# A nanobody interface with a transglycosylase SLT domain-containing protein

## The starting design

The target is a transglycosylase SLT domain-containing protein from Candidatus Sungbacteria, possibly one domain of the full protein. The binder is a 121-residue nanobody. All structures and effects described here are computed predictions, and no binding has been measured.

Target sequence: MDVKEFAERTAREAGLRPDLIQNLIRCESEWKLDAKGDNGASYGILQFKAPTFALFSKKYGLEDLEIENPYHQIELASLMIRDGYIIHWKNCGKKLGLIK

Starting nanobody sequence: QVQLQESGGGLVQPGGSLRLSCAASGRTSSIVAMSWFRQAPGKEREFVATALWGSGRTFYADSVQGRFTVSRDNAKNTVYLQMNSLKPEDTAVYYCAIGTERGDNDEYDYWGQGTQVTVSS

Predicted structure:
Amino acid sequence: MDVKEFAERTAREAGLRPDLIQNLIRCESEWKLDAKGDNGASYGILQFKAPTFALFSKKYGLEDLEIENPYHQIELASLMIRDGYIIHWKNCGKKLGLIK
Amino acid sequence: QVQLQESGGGLVQPGGSLRLSCAASGRTSSIVAMSWFRQAPGKEREFVATALWGSGRTFYADSVQGRFTVSRDNAKNTVYLQMNSLKPEDTAVYYCAIGTERGDNDEYDYWGQGTQVTVSS
Repeated sequence: MDVKEFAERTAREAGLRPDLIQNLIRCESEWKLDAKGDNGASYGILQFKAPTFALFSKKYGLEDLEIENPYHQIELASLMIRDGYIIHWKNCGKKLGLIK
Repeated sequence: QVQLQESGGGLVQPGGSLRLSCAASGRTSSIVAMSWFRQAPGKEREFVATALWGSGRTFYADSVQGRFTVSRDNAKNTVYLQMNSLKPEDTAVYYCAIGTERGDNDEYDYWGQGTQVTVSS
């Protein structure tokens, strides 16, 4: 399944606007699967930090997820955003009107 | 609660090596990750390295990749930062930080007081 299509479906399944995760990805990495930000502190399509990824993977019982996998980043982000943790994408969240 | 004690800083010549330590005590079973940060005078604090507690995986800033190594001593709940081939640009206060399961909006719940590393020009 294409990454863009997976992002739309995953957002829909989490009860979010279908394009929410796609727009966040565009803002964070412009769809670059191996993007690095913040001097290497942030990684991937949704610019996760490794401690954040590990923390939330554990919270959701999804400890097999890998930060290098863009589908895993999309899956984890959808759960976090559904549950009110959009603050981990503060800059793009504000630009997209997801954070007031 | 987790308590952090840093040590190992000092003055070293360019090309030299230092080993920093960060000892964690208290509720170590809640630790998810330990990271090293550094801050030079007049600059923003920057990421240096991370060690994940569960998987044991490590991550490094581009500026230190290949020169610094983070490692753990599970028996002592201690993380080390081995710094080789040091450059004047590595001069900074080095902080360790711990992320725990209680984390929410911040990745790191506990910070050490810092240890000074000075690489003489």

Numbering is sequential along each chain and follows no antibody scheme. Mutations always refer to the binder.

The nanobody sits across a helical face of the target. Binder residues Ala33, Thr50 and Tyr108 surround target Pro51, while binder Val32, Leu52 and Phe59 cover target Ala50, Ala54, Leu55 and Ile67. Salt bridges join binder Arg57, Asp62, Glu101 and Glu107 to target Glu68, Lys36, Lys58 and Lys49, respectively. CDR3 also reaches target Tyr85, Ile87 and His88, and framework Phe47 rests on target Gly40 and Ala41.

## The helical face and its edges

After Asp104Thr in CDR3, the predicted interface is plausibly as stable as before. Like aspartate, threonine packs on target Tyr85 and keeps a backbone hydrogen bond to His88, so neither contact seems to need the charge. The starting design is retained.

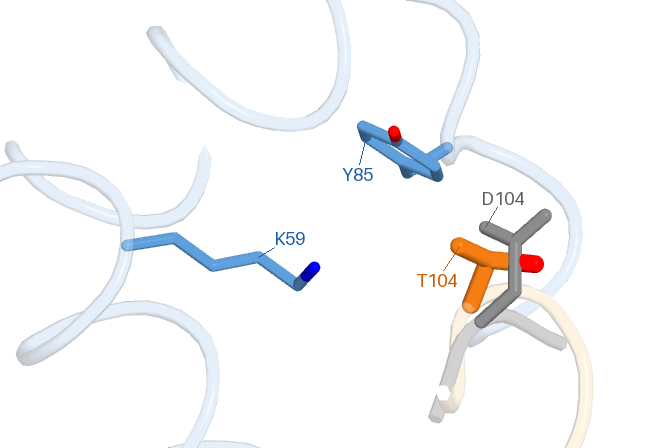
Asp104Thr near target Lys59 and Tyr85, with the old side chain in gray, the new one in orange and target residues in blue. Each close-up shows one of several predicted models, with close polar atoms joined by dashes; the text goes by what most predictions agree on, which may be fewer bonds.

The Val32Tyr variant, in CDR1, is predicted to bind about as well as the starting design and is not kept. The ring holds on to target Leu55 but exchanges Ala54 for Pro51. Binder Leu52 loses target Ala50 and binder Asp104 loses its hydrogen bond, so the added bulk seems merely to rearrange contacts.

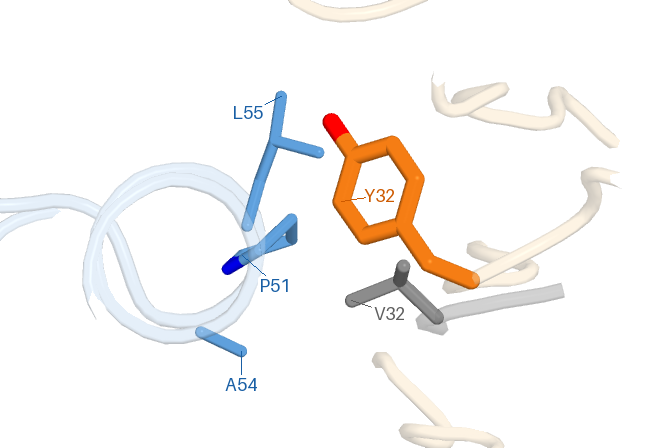
Val32Tyr with target Pro51, Ala54 and Leu55.

The predicted effect of Ser35Met, also in CDR1, is strongly unfavorable, and the mutation is dropped. Serine only grazes target Pro51, and with methionine no reliable binding arrangement emerges. There may be too little room for a long side chain.

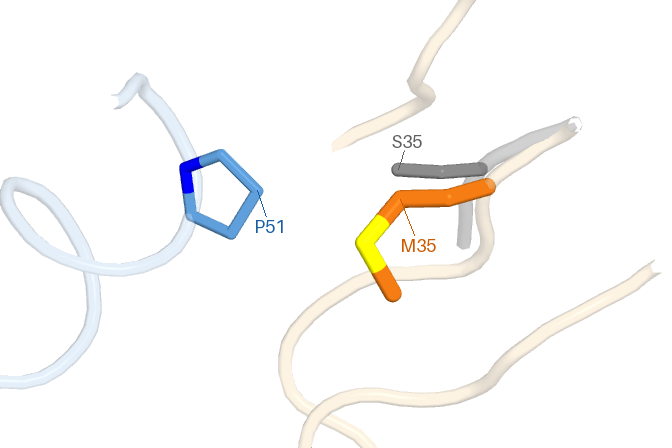
Ser35Met with target Pro51.

With Phe59Trp in CDR2, predicted binding gets worse, so phenylalanine stays. Both rings pack on target Ala50 and Ile67, and the variant even adds contacts, including a salt bridge from binder Arg57 to target Glu66. The contacts do not explain the decline.

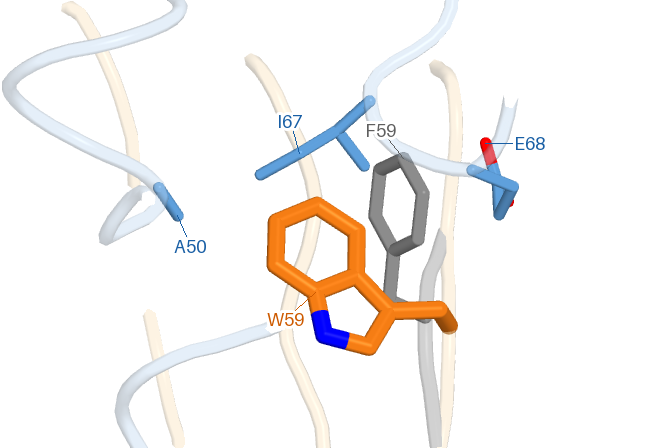
Phe59Trp with target Ala50, Ile67 and Glu68, the old binder laid onto the new pose.

## CDR3 beside target Leu55 and Lys58

In the model, Glu101Lys appears to leave the binder worse at binding the target, and it is discarded. The side chain still packs on target Lys58, but a salt bridge becomes a pair of neighboring positive charges. Repulsion probably contributes. The framework gains contacts with target Asn39, while binder Phe47, Leu52 and Asp104 each lose one.

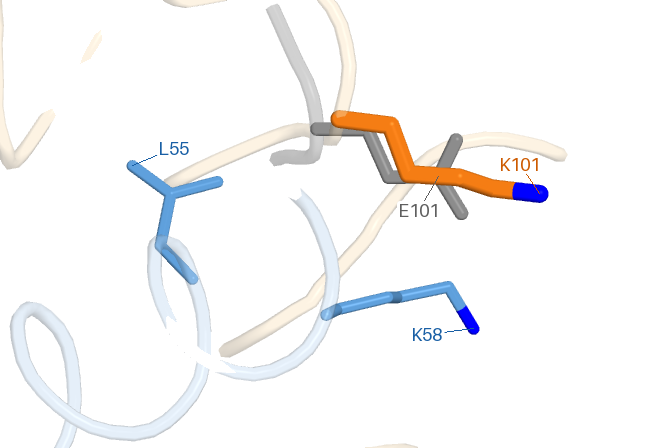
Glu101Lys with target Leu55 and Lys58.

Gly103Trp leaves the modelled interface about as stable as before and is not adopted. Glycine scarcely reaches target Leu55, whereas tryptophan lies against Pro51, Thr52 and Leu55. The salt bridge from binder Glu107 to target Lys49 disappears, which may offset the new packing.

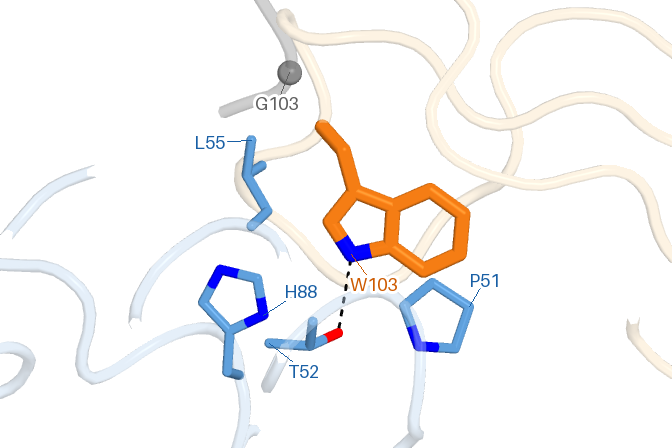
Gly103Trp with target Pro51, Thr52, Leu55 and His88.

The Glu101Leu variant is expected to bind about as avidly as the starting design, which remains the best design so far. Leucine gives up the salt bridge but still packs on target Lys58, whose long hydrocarbon stem can accept a nonpolar partner. In this background, the negative charge seems dispensable.

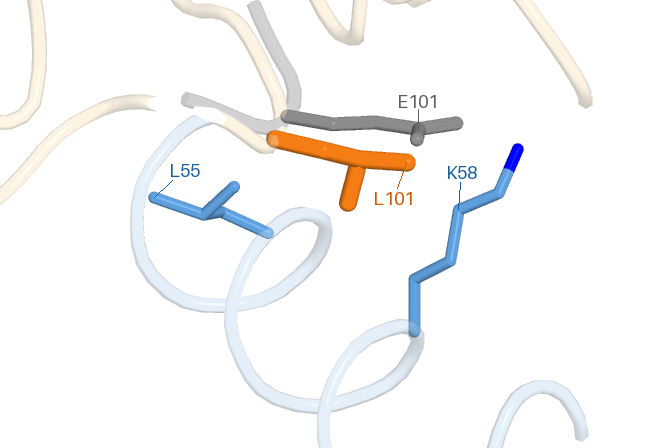
Glu101Leu with target Leu55 and Lys58.

The predicted effect of Gly103Tyr is favorable, and this variant becomes the best design so far. Where glycine offered almost nothing, tyrosine packs on target Leu55, Phe56, Lys59 and Tyr85, with a backbone hydrogen bond to His88. The pose shifts, bringing new framework hydrogen bonds to target Asn39 at the expense of binder Asp104's hydrogen bond and Glu107's salt bridge. Tryptophan reached neither Phe56 nor Tyr85, which suggests that filling this aromatic patch matters more than bulk alone.

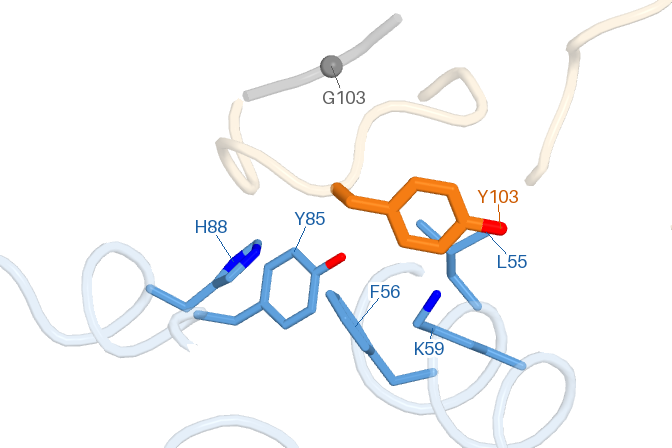
Gly103Tyr with target Leu55, Phe56, Lys59, Tyr85 and His88, the old binder laid onto the new pose.

## CDR3 near target His88

With Asn105Glu, predicted binding gets better, and the mutation is carried forward alongside Tyr103. In the shifted pose, asparagine only brushes target His88. The longer, charged glutamate packs on target Ile87 and forms a salt bridge with Lys90, a plausible source of the gain. Binder Asp104 recovers its hydrogen bond, although the framework loses hydrogen bonds to target Asn39.

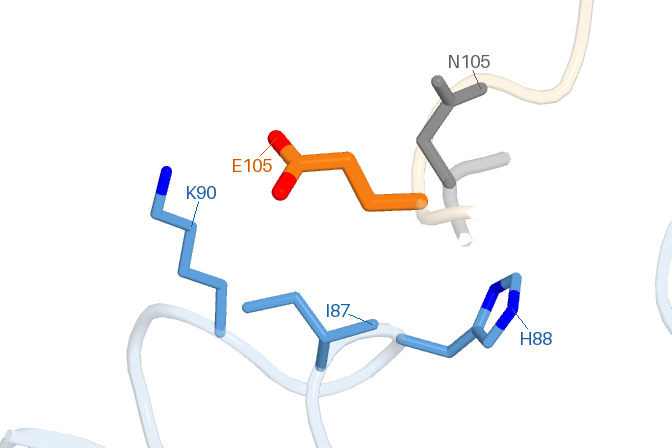
Asn105Glu with target Ile87, His88 and Lys90.

In the model, Asp104Gln leaves binding no better or worse, and it is not kept. The backbone hydrogen bond to target His88 persists. As with threonine, the identity of this side chain seems to matter little.

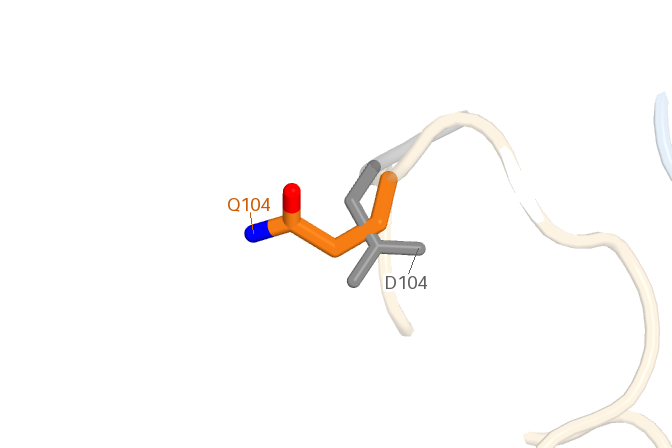
Asp104Gln, with no target residue close enough to be drawn.

## Contacts around target Leu55

After Val32Tyr, now made alongside Tyr103 and Glu105, the predicted interface is far less stable, so valine stays. Valine packs on target Leu55, and tyrosine again adds Pro51. Binder Leu52 loses target Ala50, and binder Glu105 loses target Ile87. This mutation was neutral in the starting design, so the altered interface may have less freedom to accommodate the ring.

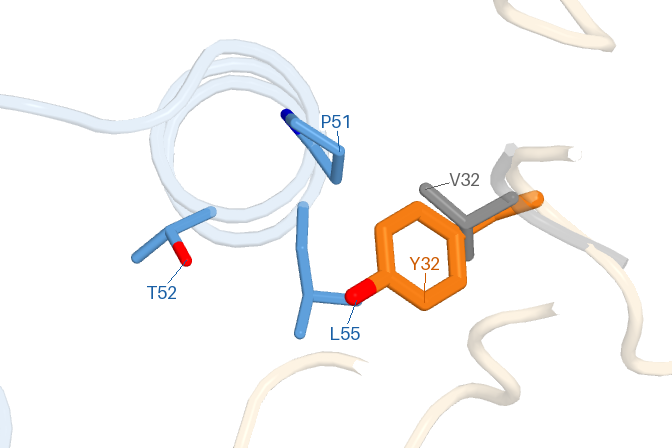
Val32Tyr with target Pro51, Thr52 and Leu55.

The Glu101Gly variant is predicted to bind far less avidly than the best design so far and is dropped. Packing on target Leu55 and the salt bridge to Lys58 give way to a faint touch on Leu55. Binder Asp104 and Glu105 also lose their contacts. Since leucine was tolerated earlier, the cause may be lost packing and a more flexible CDR3 as much as lost charge.

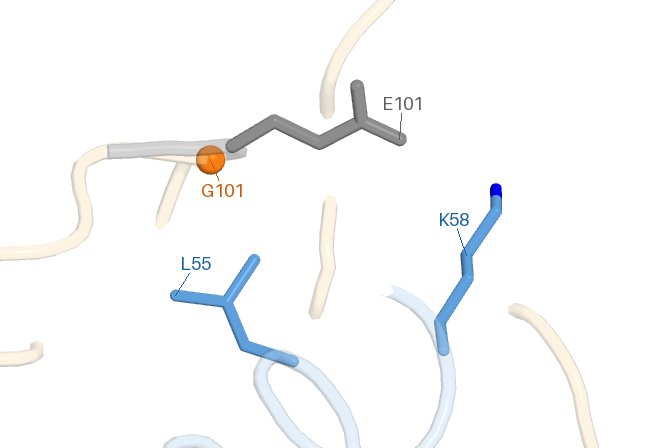
Glu101Gly with target Leu55 and Lys58.

## CDR2 at target Glu68

The predicted effect of Arg57Ser is a large loss, and arginine is retained. Serine cannot replace the salt bridge to target Glu68 and makes no lasting contact. Binder Phe59 also moves from target Ala50 and Ile67 to Tyr43, suggesting that arginine helps hold CDR2 in place.

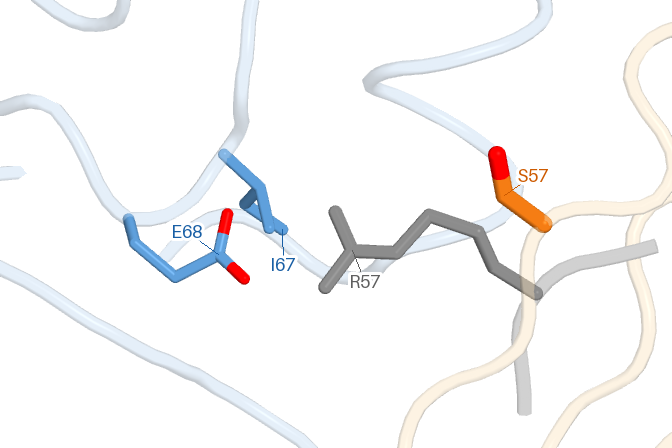
Arg57Ser with target Ile67 and Glu68.

With Arg57Phe, predicted binding gets much worse, and this mutation is also discarded. The Glu68 salt bridge is no longer possible, and the model finds no dependable pose. Neither a small polar residue nor a large nonpolar one substitutes, which points to a need for positive charge beside this acidic stretch of the target.

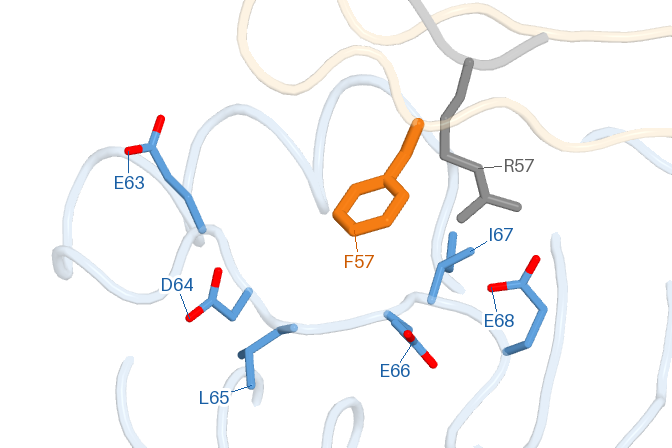
Arg57Phe with the target stretch from Glu63 to Glu68.

## The surface around target Pro51 and Ala50

In the model, Tyr108Asp in CDR3 leaves the binder worse at binding, and it is not kept. Tyrosine packs on target Pro51, a common pairing of rings, whereas the short, charged aspartate has no persistent partner. Binder Glu46, Asp104 and Glu105 lose contacts too, so the ring may also support the surrounding interface.

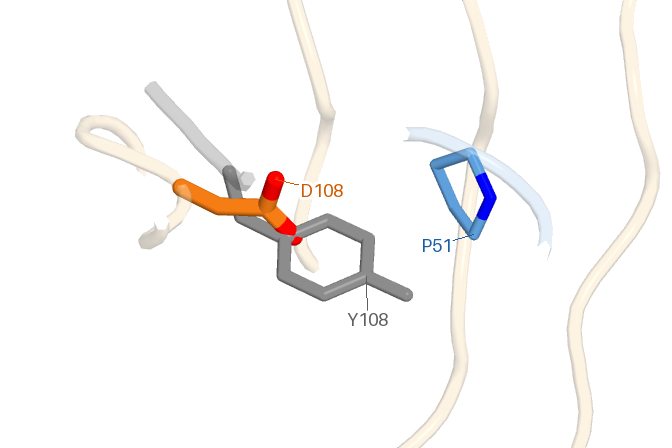
Tyr108Asp with target Pro51.

After Gly99Leu, at the base of CDR3, the predicted interface is plausibly more stable, and the variant becomes the best design so far. Glycine makes no regular contact, while leucine packs on target Pro51 and Leu55, apparently filling a nonpolar gap. Nearby, binder Val32 regains target Ala54, and binder Glu101 shifts its packing from target Leu55 to Lys58. Binder Tyr103 gains a hydrogen bond to target His88 and leaves Lys59.

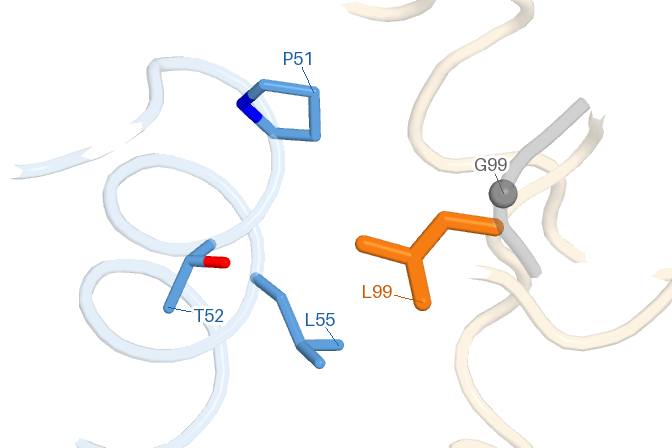
Gly99Leu with target Pro51, Thr52 and Leu55.

The Ala33Tyr variant, in CDR1, is expected to bind far less avidly than the best design so far and is set aside. Alanine already sits against target Pro51, and tyrosine yields no trustworthy pose. The ring probably crowds a site that is already filled.

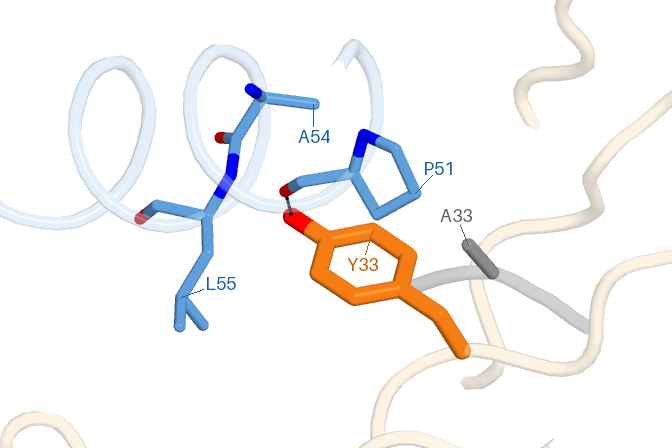
Ala33Tyr with target Pro51, Ala54 and Leu55.

The predicted effect of Leu52Ala in CDR2 is strongly unfavorable, so leucine stays. Leucine spans target Ala50 and Ala54, and with alanine the complex has no well-defined arrangement. These small target side chains likely need a larger nonpolar partner to cover them.

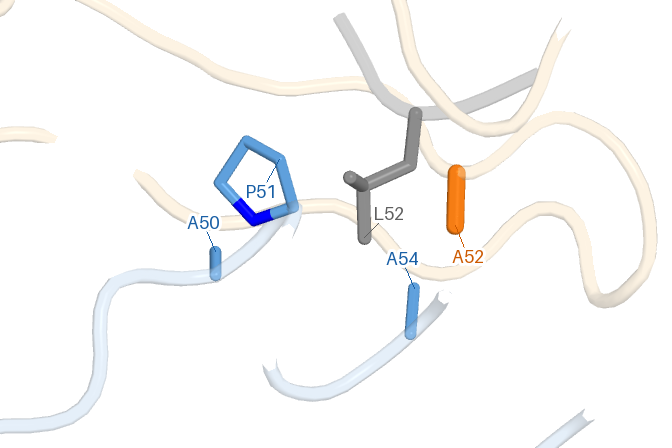
Leu52Ala with target Ala50, Pro51 and Ala54.

With Phe59Leu, predicted binding gets worse, and the mutation is dropped. Leucine keeps target Ala50 but no longer reaches Ile67. Binder Tyr103 loses target Leu55 and Phe56, and binder Leu52 trades target Ala54 for Pro51, although binder Asp104 gains contacts. Tryptophan also fared worse, so phenylalanine may offer the closest fit of the three.

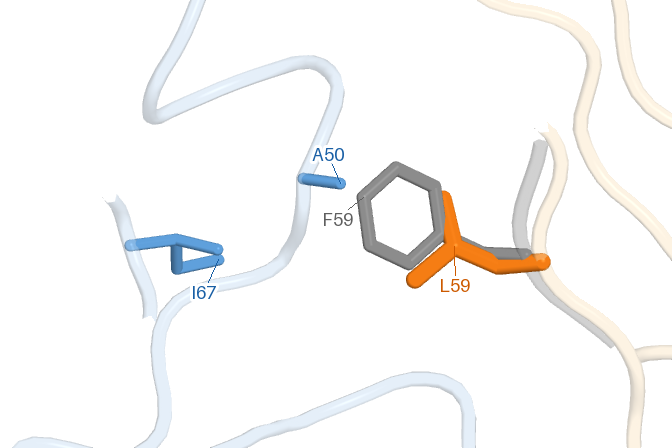
Phe59Leu with target Ala50 and Ile67.

## The final design

The best design overall carries Gly99Leu, Gly103Tyr and Asn105Glu, all in CDR3. It is predicted to bind far better than the starting design, and its interface is modelled with confidence.

Final nanobody sequence: QVQLQESGGGLVQPGGSLRLSCAASGRTSSIVAMSWFRQAPGKEREFVATALWGSGRTFYADSVQGRFTVSRDNAKNTVYLQMNSLKPEDTAVYYCAILTERYDEDEYDYWGQGTQVTVSS

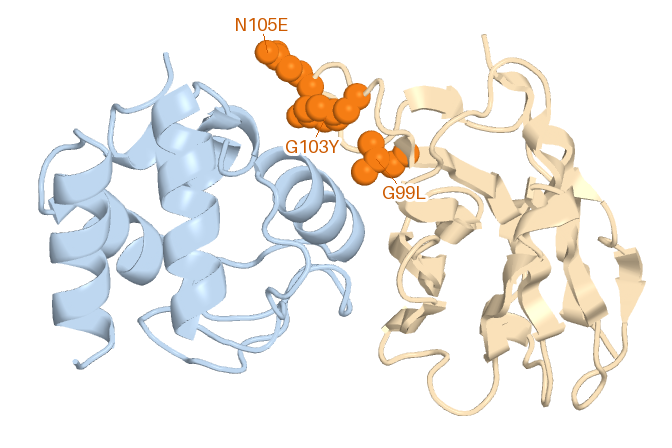
The whole final complex, with the target in pale blue, the binder in pale orange and the side chains that differ from the start as orange spheres.

## What the target asks of a binder

The predictions favor close nonpolar packing over target Ala50, Pro51, Ala54 and Leu55. On the binder, this means leucine at 52 and 99, phenylalanine at 59, tyrosine at 108 and compact residues at 32, 33 and 35. Tyrosine at binder position 103 extends the packing to target Phe56, Tyr85 and His88.

Around this core, the predictions favor binder Arg57 opposite target Glu68. Binder position 101 appears to need a substantial side chain without positive charge beside target Lys58. Glutamate is favored at binder position 105, though its salt bridge to target Lys90 is not among the final modelled contacts, leaving its role less certain. Binder position 104 accepts both polar replacements tried. Binder Phe47, Thr50, Asp62 and Glu107 contact the target, but their importance is untested.

The predictions argue against added bulk at binder positions 32, 33 and 35, removing the side chain at 101 or shortening it at 52, and losing the charge at 57 or the ring at 108. Large side chains appear to help only where they fill open space and suit the target surface beside it.